# An antibody Fv against a helical face of an LprI-like domain

A lysine stood out on the target's helical surface, with a leucine and a tyrosine of the starting antibody resting against it and a glutamate paired with its charge. The target was a lysozyme inhibitor LprI-like N-terminal domain-containing protein from Bacteroidota, possibly represented here by just one domain.

Target sequence: MAQRMKIDNTIVGMNKAIQEMSSAYDQLLNKYYNRLLKLLKPQDKATLVTTQKDWLQFRDTESKLIRTLSKDEYSGGGTIKSNIITSSYADLVVKRCIDIFNYYNNIVQSSK

Starting Fv: VH: EVQLVQSGAEVKKPGESLRISCKGSGYNINHYYISWVRQMPGKGLEWMGRIHPSDSNTNYSPSFQGHVTLSADKSISTAYLQWSSLKASDTAIYYCARDPGGGLQGLDSWGQGTLVTVSS VL: DIQMTQSPSSLSASVGDRVTITCRASQSVDYQVNWYQQKPGKAPKLLIYAAAFRESGVPSRFSGRLSGTDFTLTISSLQPEDFATYYCQQGYSPPHTFGQGTKVEIK

In silico complex, binder last:
């Protein structure tokens, strides 16, 4: 009983940390998306806005697929599956943030 | 279909507490901010604050800081707006609305509004 | 806090008129301006996001434009269903302030 409660608290603590990381990277994504948008000429801004809108749709549908595949009929269930779901969502946000930052940074470096 | 369904109208007296709710369906509430917007009778829209239900990250407008509390119960896909002590000046329609984050901000789905009447 | 100053506060127009509403930000908001339409007794509806992009289902007669810190909403040919109150909002940083609104009334 004490070991199960300690394991459960550890999994909850890990999910909280991952969710805080996702939130922090969403804020960074906002920052670098806005910086990249500002650098683009007006005729090119539409391409960035469109791809970011499409990425938001992908973020939502991919996260739904991951949660669907975590059902007992496709897995075993359990609290560790909750960590995988939470981590997979965070990975989507982190990767997009890094990609947007790299696009921005490549422009800044090329102009030097 | 994305929906935000708010709790029903309230009639209260000054000094009473109140919590109103906003239940989301058709999307994952943990991926979207929920903003609360006040509209006083005959007046415009006022942004009150927002919460991200996944981690309870919250931003308040200075005009509402300390007067209201935003919270969420992600297990039932519900966000809450709460007063510990209502004032007559809290009489208004209160809307919840969502935004996706990720650099695009726009309140793309709105609840139907909750009328709160505070009268002595 | 970023202030959004909207003008005019009201206007009267006829069906078919070109209507322009202006919103000025007190500082740069990096294209993060949204426009909403609200009819009496109804929730607001998002029309324009990112200063110039129409939300899905919004008629092409609605357009947004940015010039510096000035944002405009234009209705190219006003229709009977367009008589409503319009709000701008900055989404750049919290608090995500609204303009005071523009009521478009039938002449």
């Amino acid at each position: 009983m004490a070991q199960r409660m300690k394991i459960d608290n550890t999994i909850v603590g890990m999910n909280k940390a991952i969710q805080e990381m996702s939130s922090a990277y969403d804020q960074l994504l906002n920052k670098y998306y806005n910086r990249l948008l500002k650098l683009l000429k007006p005729q090119d801004k539409a391409t960035l806005v469109t791809t970011q809108k499409d990425w938001l749709q992908f973020r939502d549908t991919e996260s739904k697929l991951i949660r669907t595949l975590s059902k007992d009929e496709y897995s075993g269930g359990g609290t560790i599956k909750s960590n995988i779901i939470t981590s997979s969502y965070a990975d989507l946000v982190v990767k997009r943030c890094i990609d947007i930052f790299n696009y921005y940074n490549n422009i800044v470096q090329s102009s030097k | 279909e994305v929906q935000l369904v708010q709790s029903g109208a309230e009639v209260k007296k000054p000094g009473e507490s109140l919590r109103i709710s906003c239940k989301g369906s058709g999307y994952n509430i943990n991926h979207y901010y929920i903003s609360w917007v006040r509209q006083m009778p005959g007046k415009g829209l006022e942004w009150m604050g927002r919460i991200h239900p996944s981690d309870s990250n919250t931003n308040y407008s200075p005009s509402f800081q300390g007067h209201v509390t935003l919270s969420a119960d992600k297990s039932i896909s519900t966000a809450y707006l709460q007063w510990s002590s209502l004032k007559a000046s809290d009489t208004a329609i209160y809307y919840c609305a969502r935004d996706p984050g990720g650099g695009l901000q726009g309140l793309d789905s709105w609840g139907q509004g909750t009328l709160v009447t505070v009268s002595s | 806090d970023i202030q959004m100053t909207q003008s005019p506060s009201s206007l009267s127009a006829s069906v078919g008129d070109r209507v322009t509403i202006t919103c000025r930000a007190s500082q740069s908001v990096d294209y993060q301006v949204n426009w909403y339409q609200q009819k009496p007794g109804k929730a607001p509806k998002l029309l324009i996001y990112a200063a110039a992009f129409r939300e899905s289902g919004v008629p092409s007669r609605f357009s947004g434009r940015l010039s510096g810190t000035d944002f405009t909403l234009t209705i190219s040919s006003l229709q009977p269903e367009d008589f409503a109150t319009y709000y701008c909002q900055q989404g750049y940083s919290p608090p995500h302030t609204f303009g005071q609104g523009t009521k478009v009334e039938i002449k």

The structures came from a model, and the effects on binding were calculated from those structures, never measured. Numbering ran sequentially along each chain, without an antibody numbering scheme. Each variant was built on the baseline, the best design up to that point, and compared with it.

## CDR-H3 and its surroundings

We began with VH L104→A. The leucine in CDR-H3 lay among that lysine, target K53, and its neighbours Y33, Q52 and L56. The variant was predicted to bind worse. Alanine gave up those contacts and made a backbone hydrogen bond to target N30, while VH Q105 reached target L56 and VH Y33 lost its bond to target D26. A methyl group was probably too small to cover the patch.

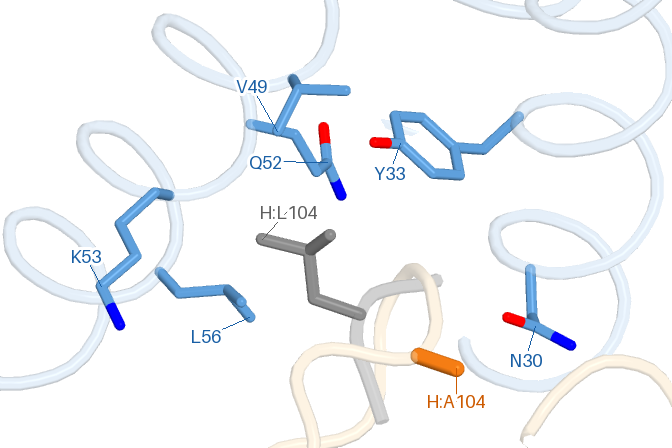
VH L104→A near target Y33, Q52, K53 and L56, with the old side chain in gray, the new one in orange and target residues in blue. Dashes in these pictures mark polar contacts in a single prediction; a bond that most other predictions lack is treated as absent in the text.

The next variant combined VH G101→H with VL Y49→Q. The glycine had only grazed target D26 and L56, and the framework tyrosine had leaned on target K53. Together they were predicted to weaken binding. The Fv took a different pose, with the histidine hydrogen-bonded to target N30 and the glutamine just brushing target Q27. Either added bulk in the loop or loss of the ring could have shifted it.

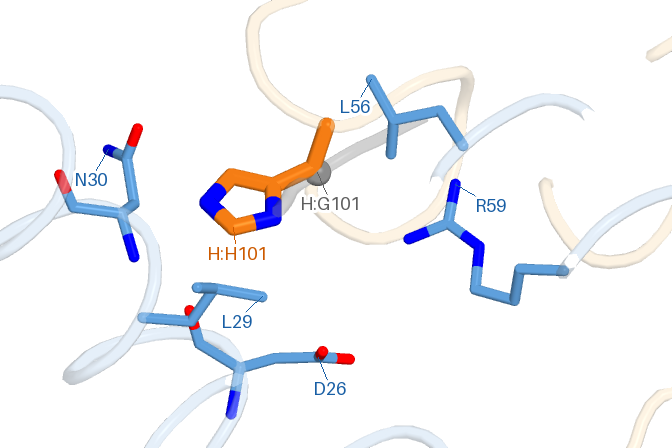
VH G101→H beside target D26, N30 and L56.

VH P100→A came with VH G102→E. The proline rested on target L56 and bonded through its backbone to target R59, while the glycine's backbone bonded to target D26 and Q52. Binding was predicted to weaken greatly, and no reliable pose emerged. Proline restricts a backbone and glycine permits unusual turns, so either replacement might have disturbed the loop. Glutamate could also have been repelled by target D26.

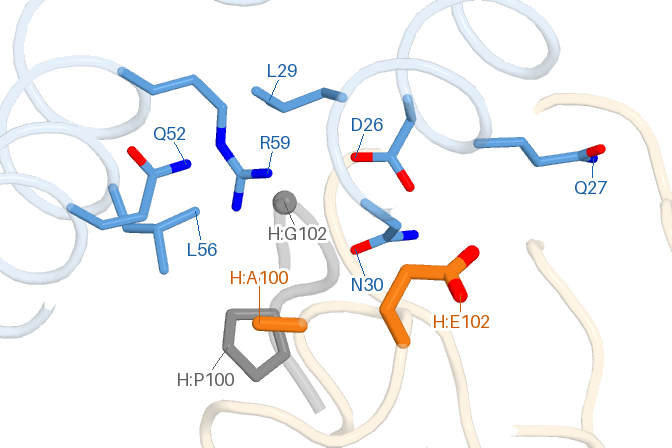
VH P100→A and G102→E, overlaid on the earlier pose near target D26, Q52, L56 and R59.

VH G102→S changed the same backbone-bonded glycine, alongside VL Y31→F, whose tyrosine touched target L37 and K45. This pair was predicted to bind much worse, and the model could not place it with confidence. The shared loss of VH G102 suggested little room for a side chain there, though neither variant changed it alone.

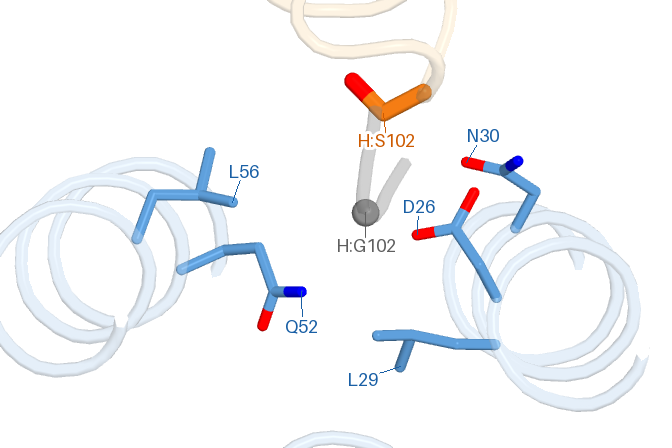
VH G102→S, overlaid on the earlier pose near target D26, N30 and Q52.

Next came VH S54→K, at a serine that skimmed target Q19, and VH L104→F, at the leucine among target Y33, Q52, K53 and L56. The pair was predicted to weaken binding sharply. The lysine only grazed target S22, and the phenylalanine met target V49 in place of the leucine's partners, although VH H31 gained contact with target R59. The ring may have fitted the patch poorly, but the lysine's share was unknown.

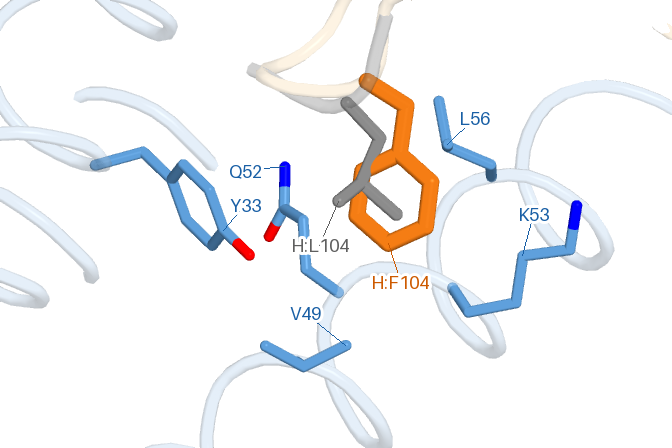
VH L104→F among target Y33, V49, Q52, K53 and L56.

VH G106→E changed a CDR-H3 glycine that had no lasting contact with the target. It was predicted to strengthen binding. The glutamate formed a salt bridge with target K53, and another appeared between VL D30 and target K45. A carboxylate within reach of the lysine probably added attraction without sacrificing an existing contact. This variant became the baseline.

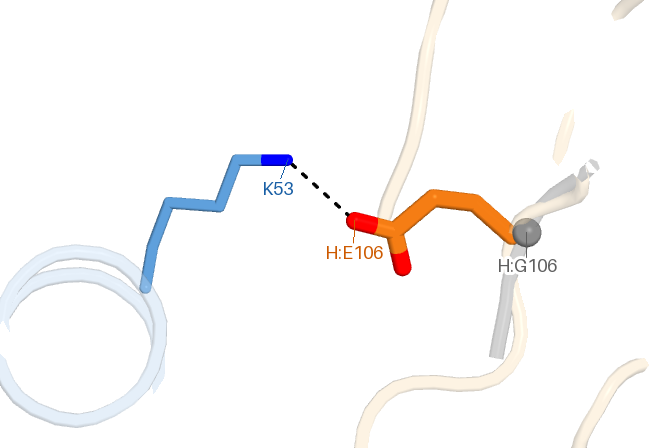
VH G106→E beside target K53.

## The flanking loops and VL framework

VH H31→A was paired with VL F53→V. The histidine lay against target Y89 and made a backbone hydrogen bond to target R59, and the phenylalanine covered target A46 and V49. The variant was predicted to bind far worse. Alanine kept the bond and touched both R59 and Y89, whereas valine hardly reached V49. Lost hydrophobic cover on the VL side was a plausible cause, though not an isolated one.

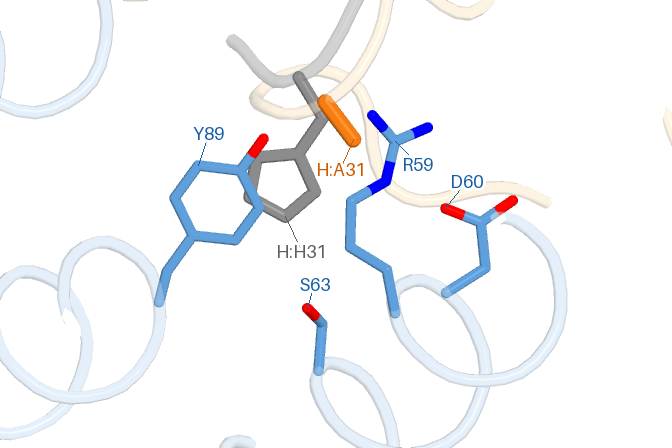
VH H31→A near target R59, D60, S63 and Y89.

VH Y32→R and VL A50→F followed. The tyrosine lay against target D60 and hydrogen-bonded to it, and the alanine touched target V49. These replacements were predicted to weaken binding severely. Arginine formed a salt bridge with D60 but sat close to the positive target R59. Phenylalanine spread over target L37, K45 and V49, while across the interface VH D55 and K74 lost contacts with target Q19, E20 and S23. Repulsion or crowding may have outweighed the gains.

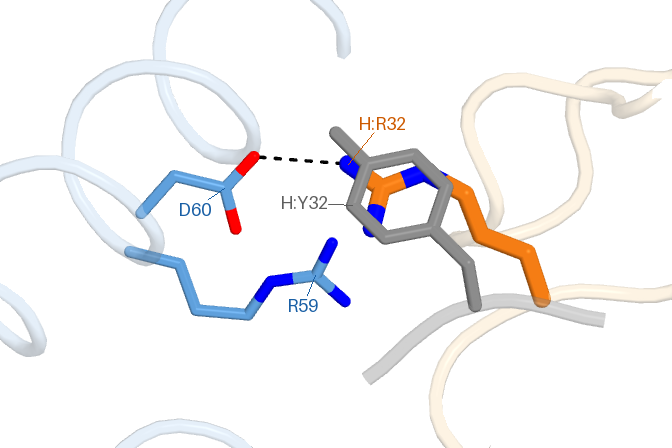
VH Y32→R beside target R59 and D60.

In the variant with VH Y33→K and VH D55→N, the old tyrosine had hydrogen-bonded to target D26, and the aspartate had touched target E20 and bonded to target S23. The pair was predicted to bind worse. Asparagine kept the S23 bond but lost the close packing, and lysine only skirted target D26 and N30. An opposite charge that formed no salt bridge was perhaps a poor trade for the tyrosine's bond.

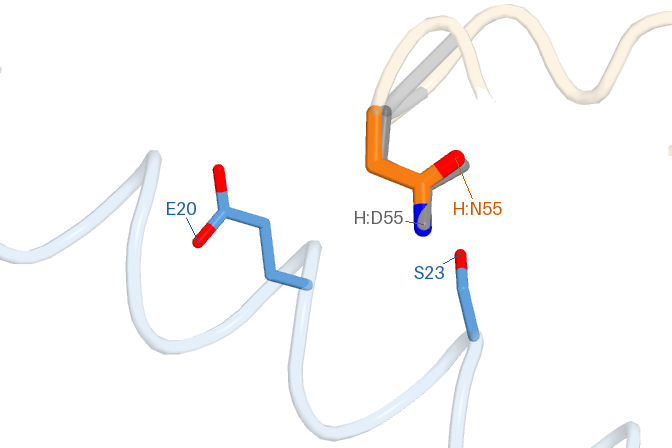
VH D55→N near target E20 and S23.

VL F53→A then removed the ring over target A46 and V49, with no other replacement. This was predicted to weaken binding. Alanine scarcely met V49, and new contact between that valine and VL Y49 did not make up the difference. As the earlier valine replacement had hinted, these small nonpolar target residues seemed to need a large side chain to cover them.

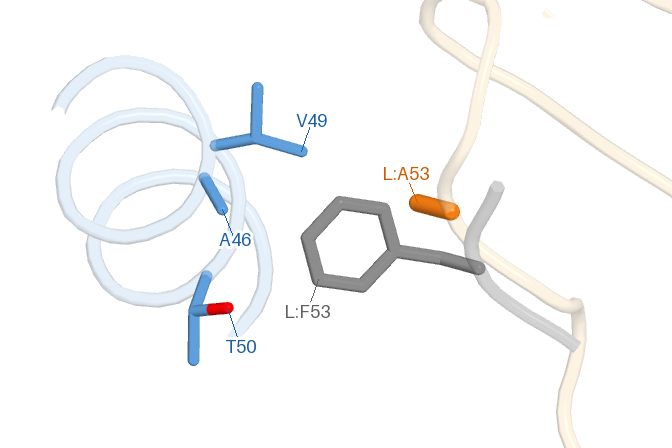
VL F53→A facing target A46, V49 and T50.

VL Y49→R replaced the tyrosine leaning on target K53. On its own, it was predicted to bind much worse. Arginine still lay against the lysine, but the salt bridge from VH E106 disappeared. The added positive charge probably upset that pairing. Tyrosine, also missing from the earlier glutamine variant, seemed suited to covering the lysine's hydrocarbon stem while leaving its tip available to acids.

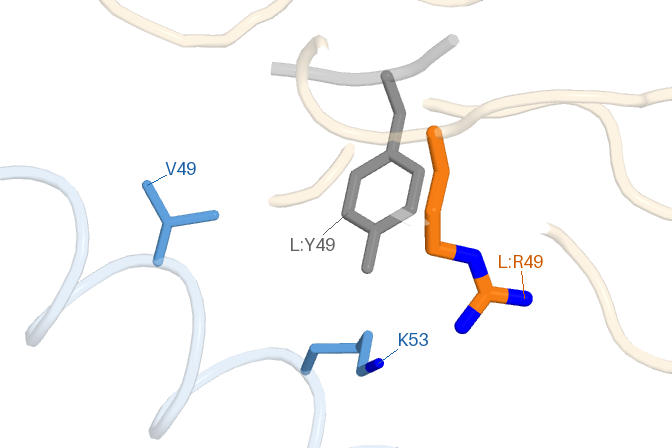
VL Y49→R beside target V49 and K53.

VH Y32→R returned, again replacing the partner of target D60, this time with VH N57→Q at an asparagine that grazed target S23 and Q27. The combination was predicted to weaken binding greatly. Glutamine remained marginal, and arginine once more bridged to D60 while crowding the like charge of target R59. VH D55 again lost its packing against target E20 and S23. The repeated pattern cast suspicion on arginine, although it was never tried alone.

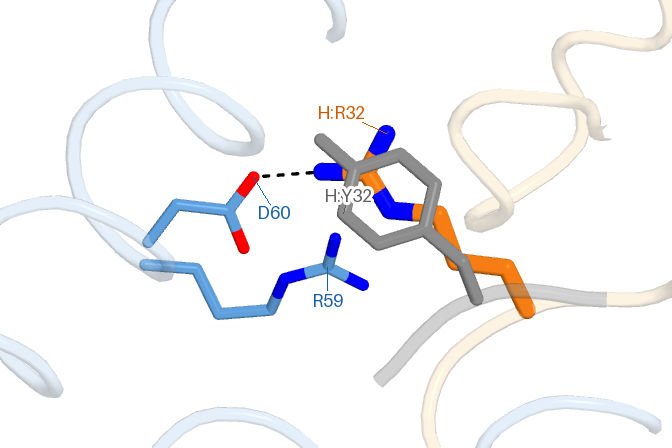
VH Y32→R with target R59 and D60.

Another variant joined VH H31→Y to VL Q32→N. The histidine had contacted target R59 and Y89, and the glutamine had bonded to target N34 and touched target L37. It was predicted to bind better. Tyrosine stretched across target R59, S63, Y89 and V93 and hydrogen-bonded to the Y89 backbone. Nearby, VH N28 engaged target S63 and Y89, and VH N30 bonded to target Q19. The shorter VL asparagine kept the N34 bond. The broader CDR-H1 footprint was the likelier explanation, but the replacements were not separated, and both entered the baseline.

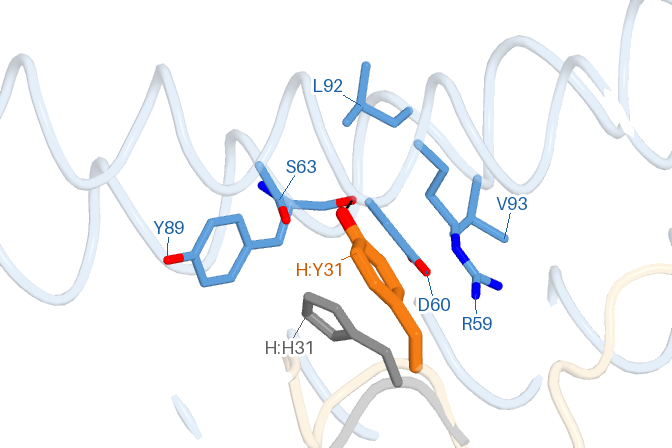
VH H31→Y among target R59, S63, Y89, L92 and V93.

## The centre and the rim

VH G103→Y put an aromatic ring where glycine had lightly brushed target N30, Y33 and N34. The variant was predicted to bind far worse, and no dependable pose was found. The glycine's sparse contacts may have concealed a tight space, or a backbone turn that tyrosine could not readily adopt.

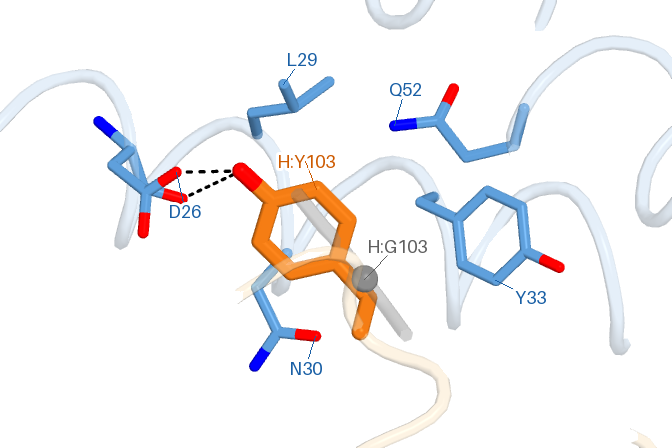
VH G103→Y near target N30, Y33 and Q52.

VH Y31→I was combined with VL D30→G. The tyrosine spanned target R59, S63, Y89 and V93, while the aspartate touched target L37 and formed a salt bridge with target K45. The pair was predicted to weaken binding substantially. Isoleucine contacted target R59, D60 and Y89 but missed S63 and V93, and glycine held no stable contact. VH N30 also lost its bond to target Q19. Both the shorter reach and the missing salt bridge could have contributed.

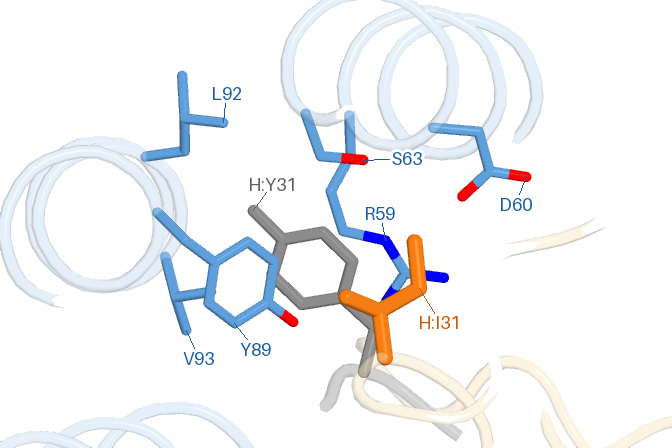
VH Y31→I near target R59, D60, S63, Y89 and V93.

VH L104→V shortened the leucine lying among target Y33, Q52, K53 and L56. This single replacement was predicted to bind much worse. Valine retained Q52, K53 and L56 but no longer reached Y33, and VH N28 and N30 lost their hydrogen bonds at the rim. Taken with alanine and phenylalanine, this suggested that the patch selected for leucine's length and shape as well as its hydrophobicity.

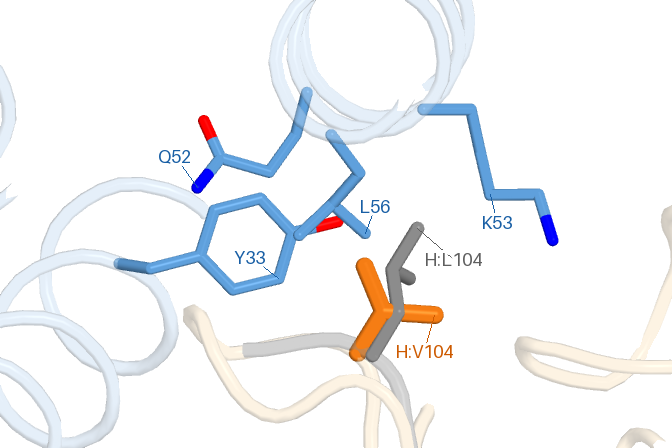
VH L104→V among target Y33, Q52, K53 and L56.

VH Q105→S and VL Y92→L changed residues in light contact with target N30 and N34, respectively. Together they were predicted to strengthen binding. Serine made no persistent contact, while leucine settled against N34. The smaller side chains may have allowed a closer fit, but the contacts explained little and neither replacement could be credited alone. Both were carried into the baseline.

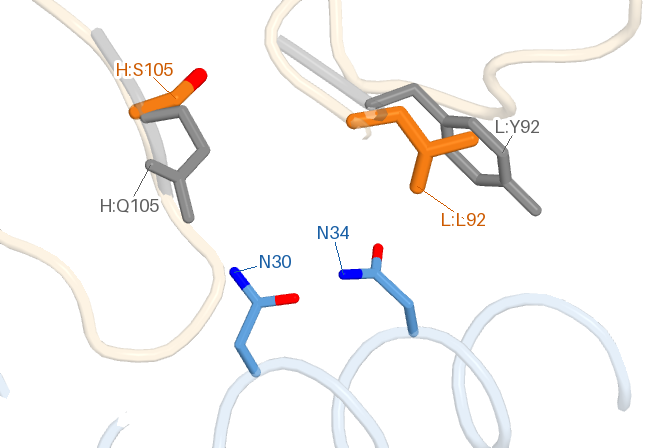
VH Q105→S and VL Y92→L near target N30 and N34.

VH Y32→D placed an acid at the position that had hydrogen-bonded to target D60. It was predicted to weaken binding. Aspartate formed a salt bridge with target R59, but the D60 contact vanished, VH R98 came close to R59's like charge, and VH N28 and N30 lost their bonds. With opposite charges side by side on the target, either sign of charge probably met an unfavourable neighbour, which neutral tyrosine avoided.

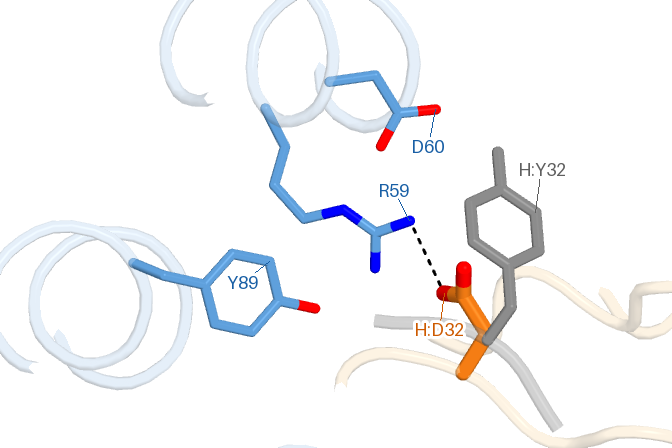
VH Y32→D near target R59, D60 and Y89.

## The whole interface

The best design overall carried VH H31→Y, Q105→S and G106→E, with VL Q32→N and Y92→L. It was predicted to bind far better than the starting Fv, and its interface was modelled with confidence.

Final Fv: VH: EVQLVQSGAEVKKPGESLRISCKGSGYNINYYYISWVRQMPGKGLEWMGRIHPSDSNTNYSPSFQGHVTLSADKSISTAYLQWSSLKASDTAIYYCARDPGGGLSELDSWGQGTLVTVSS VL: DIQMTQSPSSLSASVGDRVTITCRASQSVDYNVNWYQQKPGKAPKLLIYAAAFRESGVPSRFSGRLSGTDFTLTISSLQPEDFATYYCQQGLSPPHTFGQGTKVEIK

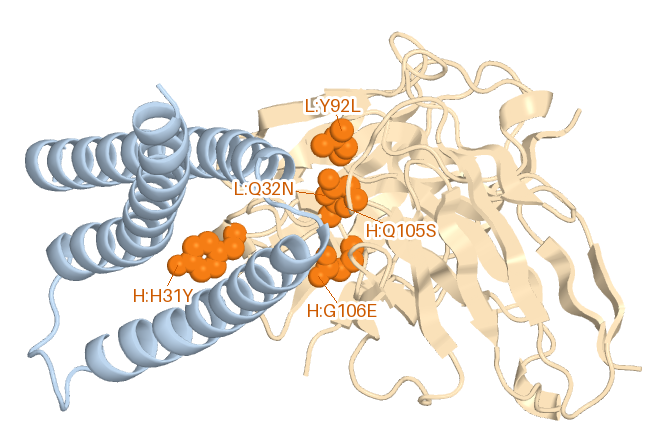
The final complex, with the target in pale blue, the Fv in pale orange and the side chains that differ from the start as orange spheres.

At the centre, the predictions favoured leucine at VH 104 against target Y33, K53 and L56, in a loop that retained VH P100 and the glycines at VH 101 to 103. Target K53 was best served by neutral tyrosine at VL 49 and glutamates at VH 106 and VL 55.

On one flank, they favoured designs with tyrosine at VH 31 reaching target Y89 and V93, and tyrosine at VH 32 bonding to target D60. On the other, they favoured phenylalanine at VL 53 over target A46 and V49, in designs that also had an acid at VL 30 by target K45 and, around target N34, asparagine at VL 32 and leucine at VL 92. Several of these preferences rested on paired replacements and were therefore less certain.

The changes to avoid, by these predictions, were added bulk at VH 101 to 103, a resized side chain at VH 104, a small one at VL 53, positive charge beside target K53, and either charge facing the target's R59 and D60.